Nanobody design against prephenate dehydrogenase

The target is prephenate dehydrogenase, possibly a single domain of it: MQAIIEKLNENLKVVYRQALDADKKLDELQQQGHGKFASLFTKDAGFGFEAKRFKPYVLDVAADVDALSKSEQLDEEQLKKTVFKLQQLLQLLATFK

The starting nanobody, numbered sequentially along its chain: QVQLVEYGGGSVQAGGYLRLSCVASGSTSSIRAMGWYRQAPGKERELVASIAGSPIIEYADSVKGRFTISRDNAKNTVYLQMNSLKPEDTAVYYCAARGPGEPSFGYWGQGTQVTVSS

Predicted structure:
């Protein structure tokens, strides 16, 4: 349990820094008048909302990891959803640059 | 649907300390981040500190090393420990929270006055 949470938190630290950088670039592009942005993920990515920046998605995964850490029993379904959401973020951020 | 109430404001001499707390109630499961903002007379409201999950904490440069944000997950409470207070820290301090997908903080408390005298 703790080892899984520690690993997720380590990934979150990295993803958060990448998301801040990506959001800064998106802000710069918007200020330059390069059009409007679509939402970064469709609803099938598992987030339950749509946003045009990365930070809201990273915060959502952080809340999921926090909820997992509070449980005495590992909720395997919630863990799978959380990992899937994190993987989606990592994949999109990797192609963003 | 989220209500935020600040506690712990007051007056203190420079070099002193205060601890603010903010208790969230209502639809607290929707909260994704909480934080503290402050507004001094004649200035715009500015971020002081925010927390979202264990690994995600931000501080304004002006308070790094002096202020510490923390939270008590069991009580839906966020704290701001303010050490080495300076007169320029004098402001109304607001608790804030943001929900899923929100681009900014959308829930705000009424504010608590912090006054630091020289």
């Amino acid at each position: 349990m703790q080892a899984i949470i520690e690993k997720l938190n380590e990934n979150l630290k990295v993803v958060y820094r990448q998301a801040l950088d990506a959001d800064k670039k998106l802000d710069e592009l918007q200020q330059q008048g390069h059009g409007k942005f679509a939402s970064l993920f469709t609803k099938d990515a598992g987030f339950g909302f749509e946003a045009k920046r990365f930070k809201p998605y990273v915060l959502d995964v952080a809340a999921d990891v926090d909820a997992l850490s509070k449980s005495e029993q590992l909720d395997e379904e919630q863990l799978k959803k959380t990992v899937f959401k994190l993987q989606q973020l990592l994949q999109l951020l990797a192609t963003f640059k | 649907q989220v209500q935020l109430v600040e506690y712990g404001g007051g007056s203190v001499q420079a070099g002193g300390y205060l601890r603010l707390s903010c208790v969230a109630s209502g639809s607290t499961s929707s909260i994704r981040a909480m934080g503290w903002y402050r507004q001094a007379p004649g200035k715009e409201r500015e971020l002081v500190a925010s927390i979202a999950g264990s690994p995600i904490i931000e501080y304004a440069d002006s308070v790094k090393g002096r202020f510490t944000i923390s939270r008590d997950n069991a009580k839906n409470t966020v704290y701001l420990q303010m050490n080495s207070l300076k007169p320029e820290d004098t402001a109304v301090y607001y608790c804030a929270a943001r929900g899923p997908g929100e681009p900014s903080f959308g829930y705000w408390g009424q504010g608590t006055q912090v006054t630091v005298s020289s």

All structures and outcomes here are computed, and none has been confirmed by experiment.

Round 1 changes the binder's Arg98, in CDR3, to Ile. In a word, predicted binding is better, and by a large margin. The starting nanobody has no reliable placement on the target, whereas this one settles with Ile98 against the target's Leu59. A branched hydrocarbon probably suits that exposed leucine better than a long, charged arginine does. This variant becomes the working design.

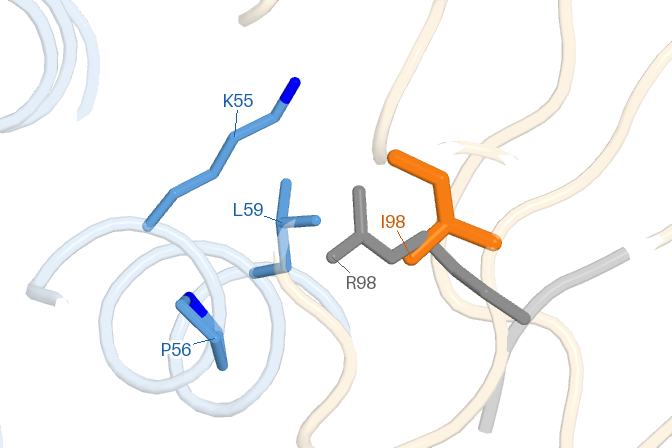
Arg98 to Ile near the target's Lys55, Pro56 and Leu59, with the old side chain in gray, the new one in orange and target residues in blue. Throughout, dashed lines are the polar contacts of just the one model drawn; the text counts only contacts that most of the models share.

Round 2 modifies CDR2 through Ile56 to Thr, and predicted affinity falls sharply. Ile56 rests against the target's Tyr16, but with threonine the complex can no longer be modelled with confidence. Threonine is shorter and carries a hydroxyl, so it likely offers the aromatic ring too little nonpolar surface. Ile56 stays.

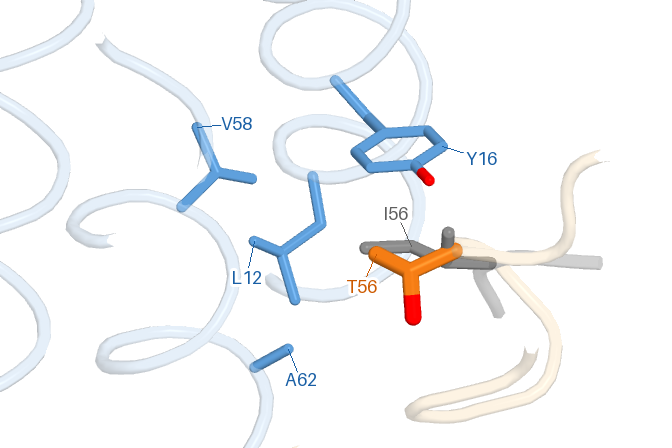
Ile56 to Thr, with the target's Leu12, Tyr16, Val58 and Ala62.

With Arg32 to Leu in CDR1, in round 3, the modelled association seems to deteriorate badly. Arg32 does two jobs, lying against the target's Leu59 and Ala63 and forming a salt bridge with its Asp60. The leucine variant finds no dependable binding position. Leucine is nonpolar enough for the first job but cannot pair with an acid, which suggests that arginine's charge and reach matter here.

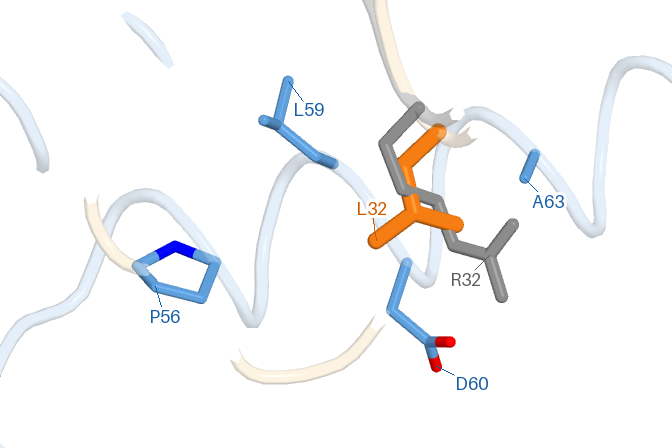
Arg32 to Leu, with the target's Pro56, Leu59, Asp60 and Ala63.

Round 4 takes Pro55 to Val in CDR2, and the predicted consequence is strengthened binding. Proline contacts the target's Asn9, Leu12 and Lys13, while valine keeps only Asn9 and Lys13. The hydrogen bond from the binder's Glu58 to the target's Tyr16 also disappears, so the contacts do not explain the gain. Removing the proline ring may let the loop sit more comfortably. Val55 joins Ile98 in the working design.

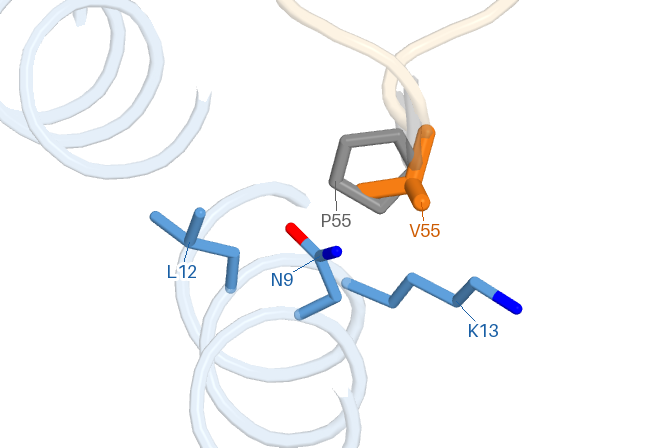
Pro55 to Val, with the target's Asn9, Leu12 and Lys13.

Round 5 tries Glu102 to Met in CDR3, and the one-word summary of the prediction is neutral. Both side chains only graze the target's Pro56, so the position appears too peripheral for the loss of a charge to matter. The binder's Glu58 regains its hydrogen bond to the target's Tyr16, with no evident benefit. The working design is unchanged.

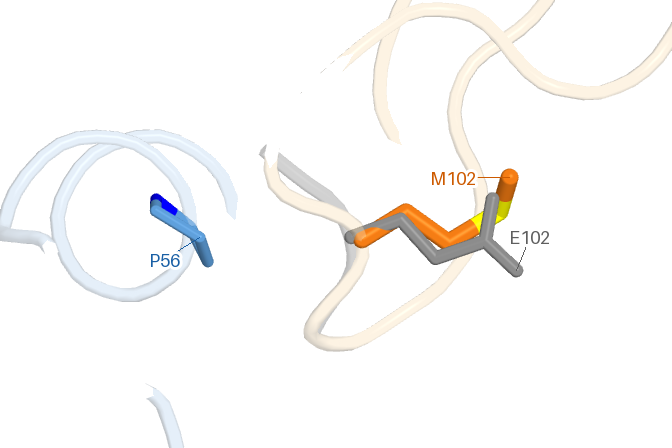
Glu102 to Met, with the target's Pro56.

In round 6 the substitution is Ile57 to Pro in CDR2, and computed affinity drops steeply. Ile57 has no consistent contact with the target, yet the proline variant loses its well-defined placement. Proline restricts the backbone and lacks an amide hydrogen, so it may distort the stretch that presents the binder's Ile56 and Glu58 to the target's Tyr16.

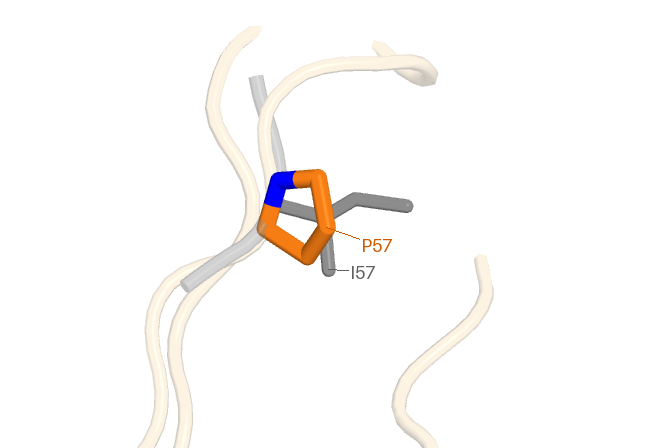
Ile57 to Pro, with no target residue near enough to be drawn.

With Gly53 to Pro in CDR2, in round 7, the predicted association looks much weaker. Glycine only brushes the target's Ala62 and Asp66, whereas proline presses on Ala63 and Asp66, so closer contact brings no reward. The loop may need a backbone shape that glycine adopts easily, or may pass too near the target helix to fit a side chain. Gly53 is kept.

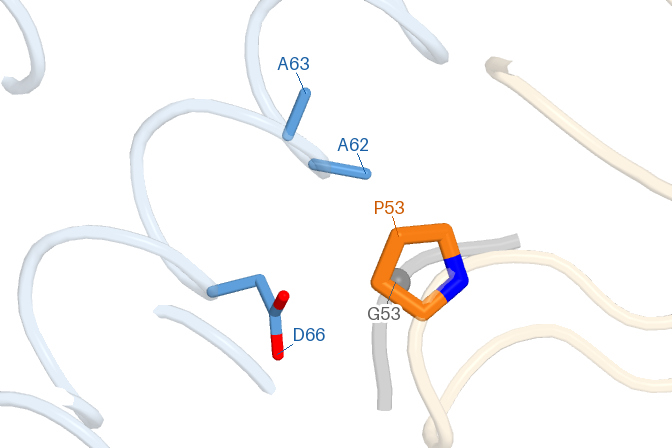
Gly53 to Pro, with the target's Ala62, Ala63 and Asp66.

Round 8 combines Gly101 to Tyr and Glu102 to Val in CDR3. The expected consequence is greatly weakened binding. Gly101 skims the target's Phe49, Ala51 and Pro56, but tyrosine just reaches Gly48, and Val102 loses the faint contact with Pro56. Despite a few new contacts elsewhere, the binder's Arg32 and Ile98 both leave the target's Leu59, and its Glu58 no longer lies against Tyr16, although it hydrogen-bonds to it. The bulky ring may displace the loop, but the two substitutions cannot be separated here.

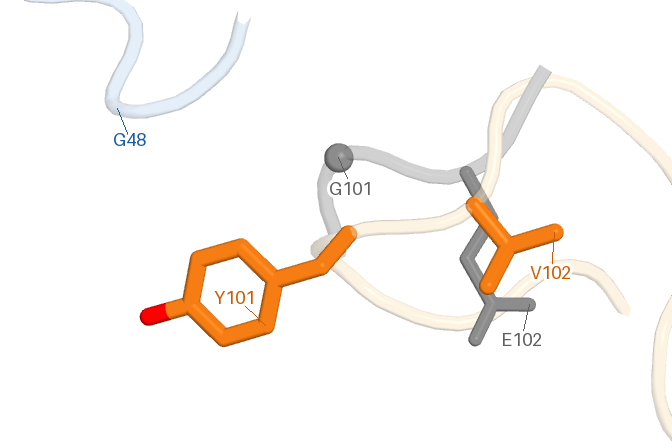
Gly101 to Tyr and Glu102 to Val near the target's Gly48, with the old binder laid onto the new pose.

Round 9 changes Val55 to Ala in CDR2, and in a word the predicted effect is neutral. Alanine meets the target's Asn9 and Lys13 just as valine does. The extra methyl groups of valine thus seem dispensable, which fits the idea that round 4 gains mainly from losing proline. The working design keeps Val55.

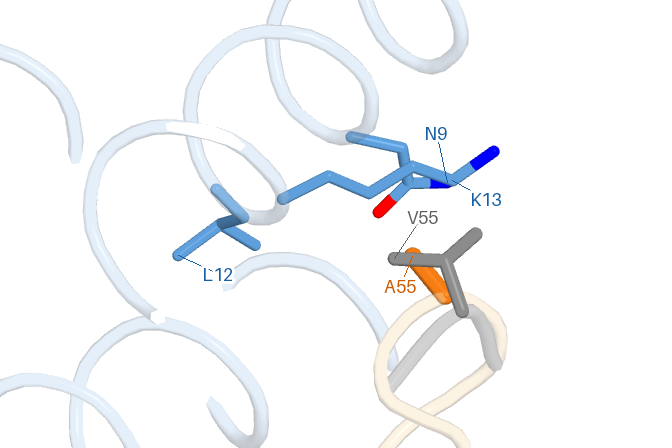
Val55 to Ala, with the target's Asn9, Leu12 and Lys13.

Round 10 alters CDR2 through Gly53 to Lys and Ser54 to Gly, and predicted affinity falls a long way. Lys53 lies against the target's Ala63 and Asp66 without forming a salt bridge. Position 54 trades light contact with the target's Asn9 and Asp66 for equally light contact with Ala62 and Asp66. The loss agrees with a need for glycine at binder position 53, though the second substitution may contribute.

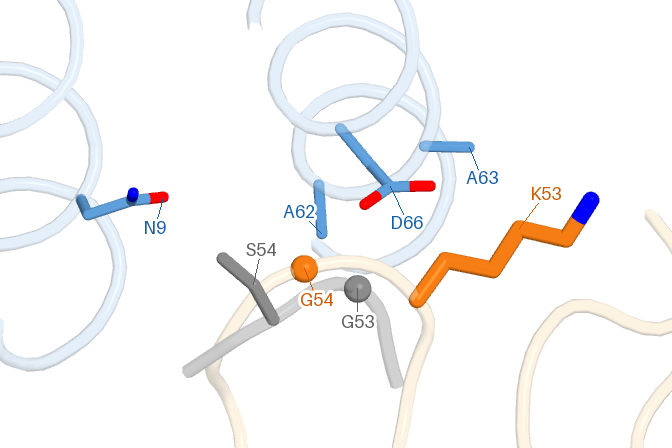
Gly53 to Lys and Ser54 to Gly, with the target's Asn9, Ala62, Ala63 and Asp66.

With Ser54 to Lys in CDR2 and Glu102 to Asn in CDR3, in round 11, the modelled association seems to hold. Lys54 stays at the fringe of the target's Asn9 and loses serine's slight contact with Asp66, so its charge finds no partner. Asn102, like the glutamate, hardly reaches the target's Pro56. Both positions look tolerant, and neither substitution is carried forward.

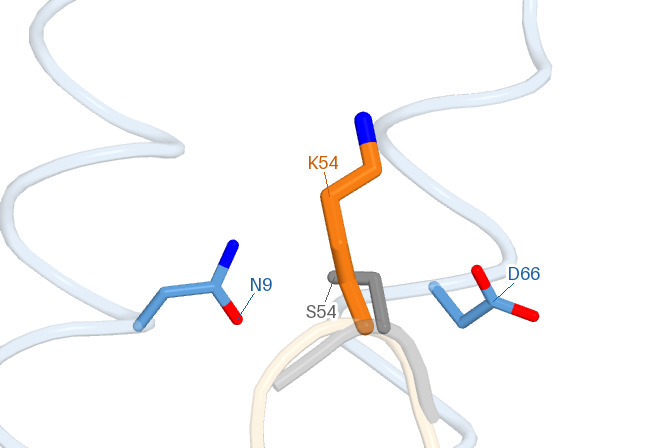
Ser54 to Lys, with the target's Asn9 and Asp66.

Round 12 takes Ala52 to Gly in CDR2, with weakened binding as the predicted consequence. Alanine sits at the edge of the target's Leu59, and glycine lightly meets both Leu59 and Ala62. The binder's Ala33 and Ile56 even gain contacts with the target's Leu59 and Leu12, respectively, so the contacts do not account for the loss. Alanine's methyl group may fill a small space or steady the loop.

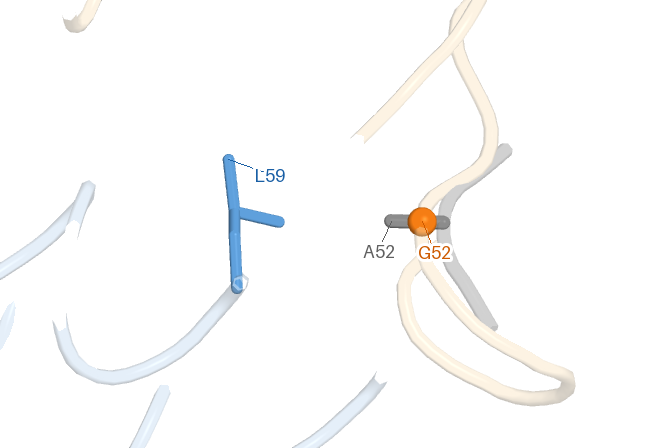
Ala52 to Gly, with the target's Leu59.

Round 13 tries Ile56 to Val in CDR2, and the prediction, in a word, is worse. Valine still leans on the target's Tyr16. The binder's Glu58 gains a hydrogen bond to that tyrosine and a salt bridge with the target's Lys55, but these do not compensate. Together with round 2, this suggests that losing one carbon costs useful packing, and that adding a hydroxyl as well costs much more.

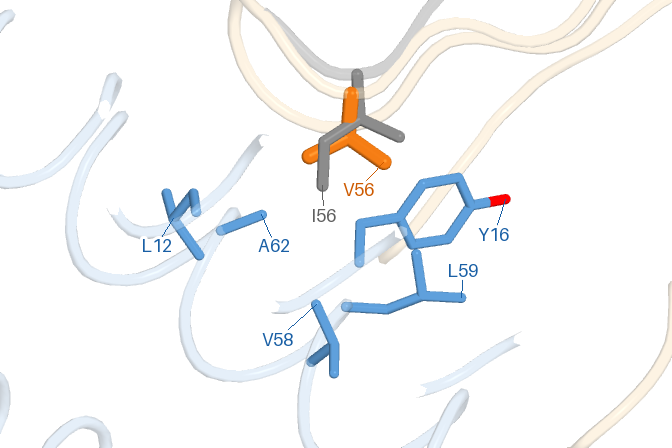
Ile56 to Val, with the target's Leu12, Tyr16, Val58, Leu59 and Ala62.

In round 14 the binder is modified through Val55 to Ala in CDR2 and Pro103 to Asp in CDR3, and its computed affinity holds steady. Ala55 again keeps the contacts with the target's Asn9 and Lys13. Where Pro103 only skirts the target's Lys55 and Pro56, aspartate rests against both and makes a backbone hydrogen bond to Lys55. Since Ala55 alone is neutral, Asp103 appears tolerated but of little benefit here. The working design stays as it is.

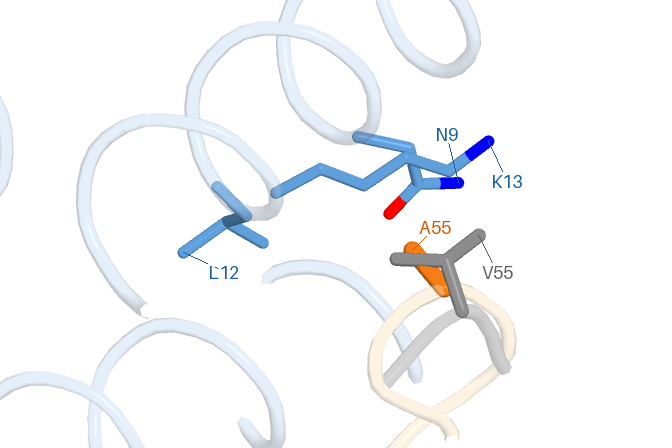
Val55 to Ala, with the target's Asn9, Leu12 and Lys13.

With Ala52 to Phe and Ser54 to Asn in CDR2, in round 15, the predicted association deteriorates severely. The original residues make only glancing contacts, Ala52 with the target's Leu59 and Ser54 with its Asn9 and Asp66, and the variant has no convincing placement at all. Position 54 accepts lysine in round 11, so crowding by the phenylalanine ring is the likelier cause, though it is not tested alone.

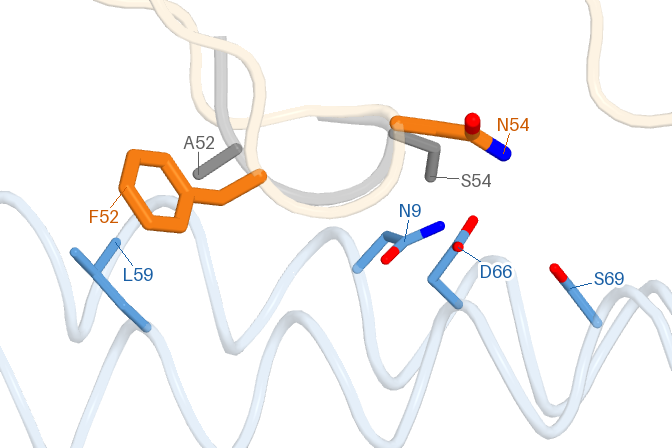
Ala52 to Phe and Ser54 to Asn, with the target's Asn9, Leu59, Asp66 and Ser69.

Round 16 changes Gly101 to Lys in CDR3, and the expected consequence is weakened binding. In place of glycine's light contacts with the target's Phe49, Ala51 and Pro56, lysine brushes Gly48 and Phe49, and the binder shifts. Its Arg32 gains a salt bridge with the target's Asp64, a hydrogen bond to the Asp60 backbone and contact with Ala63. However, both Arg32 and Ile98 come off the target's Leu59, as in round 8. A large side chain at 101 seems to pull the binder away from that leucine.

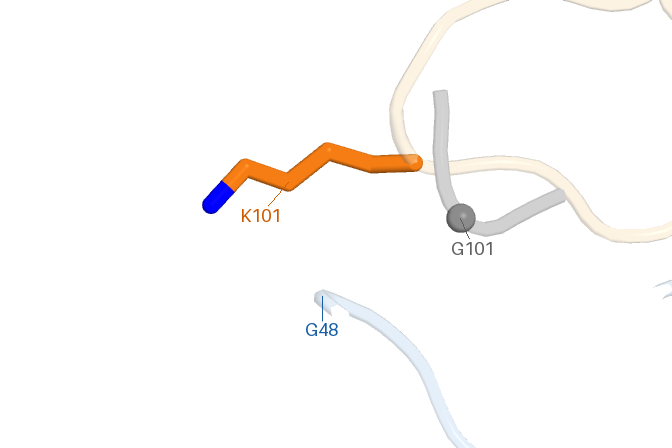
Gly101 to Lys near the target's Gly48, with the old binder laid onto the new pose.

Round 17 pairs Gly53 to Val in CDR2 with Pro103 to Val in CDR3. Summed up in a word, predicted binding is worse. Both valines make firmer contact than the residues they replace, Val53 with the target's Ala62 and Asp66, and Val103 with its Arg53 and Pro56. Meanwhile the binder's framework Arg71 loses its salt bridge with the target's Asp66, though it also escapes the like charge of Lys70. Val53 may be intruding on that salt bridge, but Val103 cannot be ruled out as a cause.

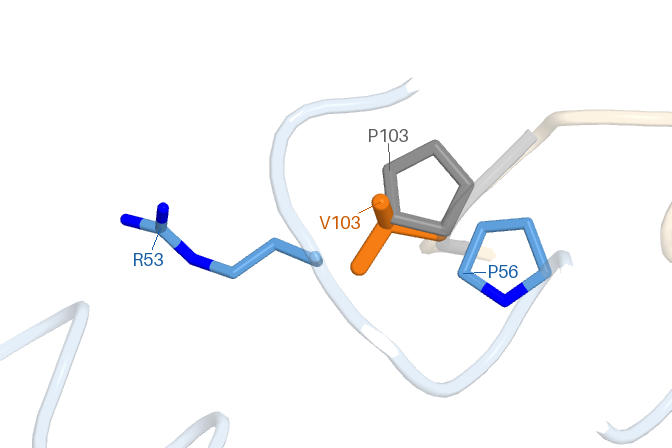
Pro103 to Val, with the target's Arg53 and Pro56.

Round 18 modifies CDR3 through Pro100 to Lys and Pro103 to Asp, and predicted affinity rises. Pro100 has no lasting contact, whereas Lys100 lies against the target's Phe49, plausibly using its long hydrocarbon stem. Asp103 firms up the contact with the target's Pro56. Elsewhere, the binder's Arg32 gains contact with the target's Ala63, Glu58 recovers its hydrogen bond to Tyr16, and Arg71 is no longer close to Lys70. Round 14 hints that Asp103 does little by itself, but Lys100 is never tested alone, so the credit belongs to the pair. Both enter the working design.

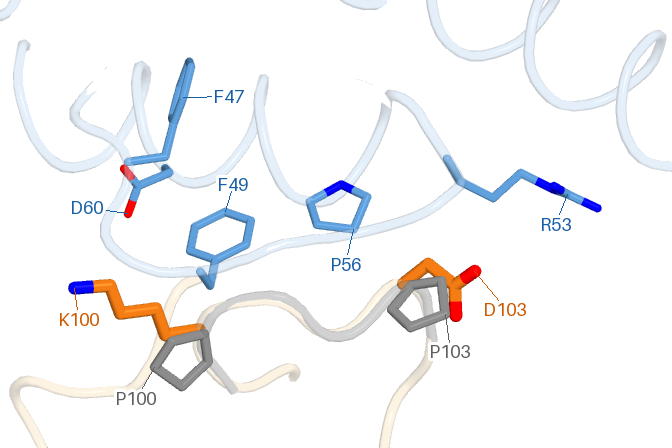
Pro100 to Lys and Pro103 to Asp, with the target's Phe47, Phe49, Arg53, Pro56 and Asp60.

The best design overall carries Pro55 to Val, Arg98 to Ile, Pro100 to Lys and Pro103 to Asp. It has a confidently modelled interface and is predicted to bind far better than the starting nanobody.

Its sequence is: QVQLVEYGGGSVQAGGYLRLSCVASGSTSSIRAMGWYRQAPGKERELVASIAGSVIIEYADSVKGRFTISRDNAKNTVYLQMNSLKPEDTAVYYCAAIGKGEDSFGYWGQGTQVTVSS

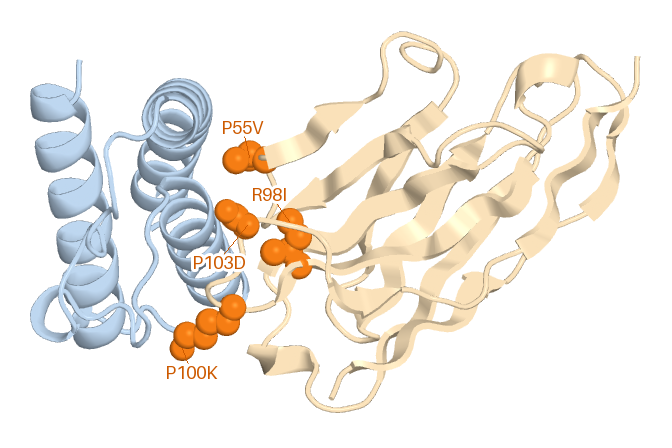
The final complex, with the target in pale blue, the binder in pale orange and the side chains that differ from the start as orange spheres.

The predictions favor a binder that covers two nonpolar spots on the target's helices and pairs with the acids nearby. The target's Leu59 calls for a hydrophobic partner, Ile98, backed by Arg32, which also contacts Ala63 and forms a salt bridge with Asp60. The target's Tyr16 prefers the full bulk of Ile56, with Glu58 alongside, although the hydrogen bond from Glu58 comes and goes without tracking the outcome. In the binder's framework, Arg71 pairs with the target's Asp66 and Asn73 rests on its Lys70, but neither is varied directly.

Around that core, the predictions favor valine or alanine over proline at binder position 55, facing the target's Asn9 and Lys13, and Lys100 together with Asp103, facing its Phe49 and Pro56. Binder positions 54 and 102 appear to offer little. The changes to avoid are replacing the binder's Ala52 or Gly53, adding a large side chain at Gly101, putting proline at 57, shortening Ile56 and trading Arg32 for a nonpolar residue. New contacts are a poor guide when they come at the expense of the packing on the target's Leu59.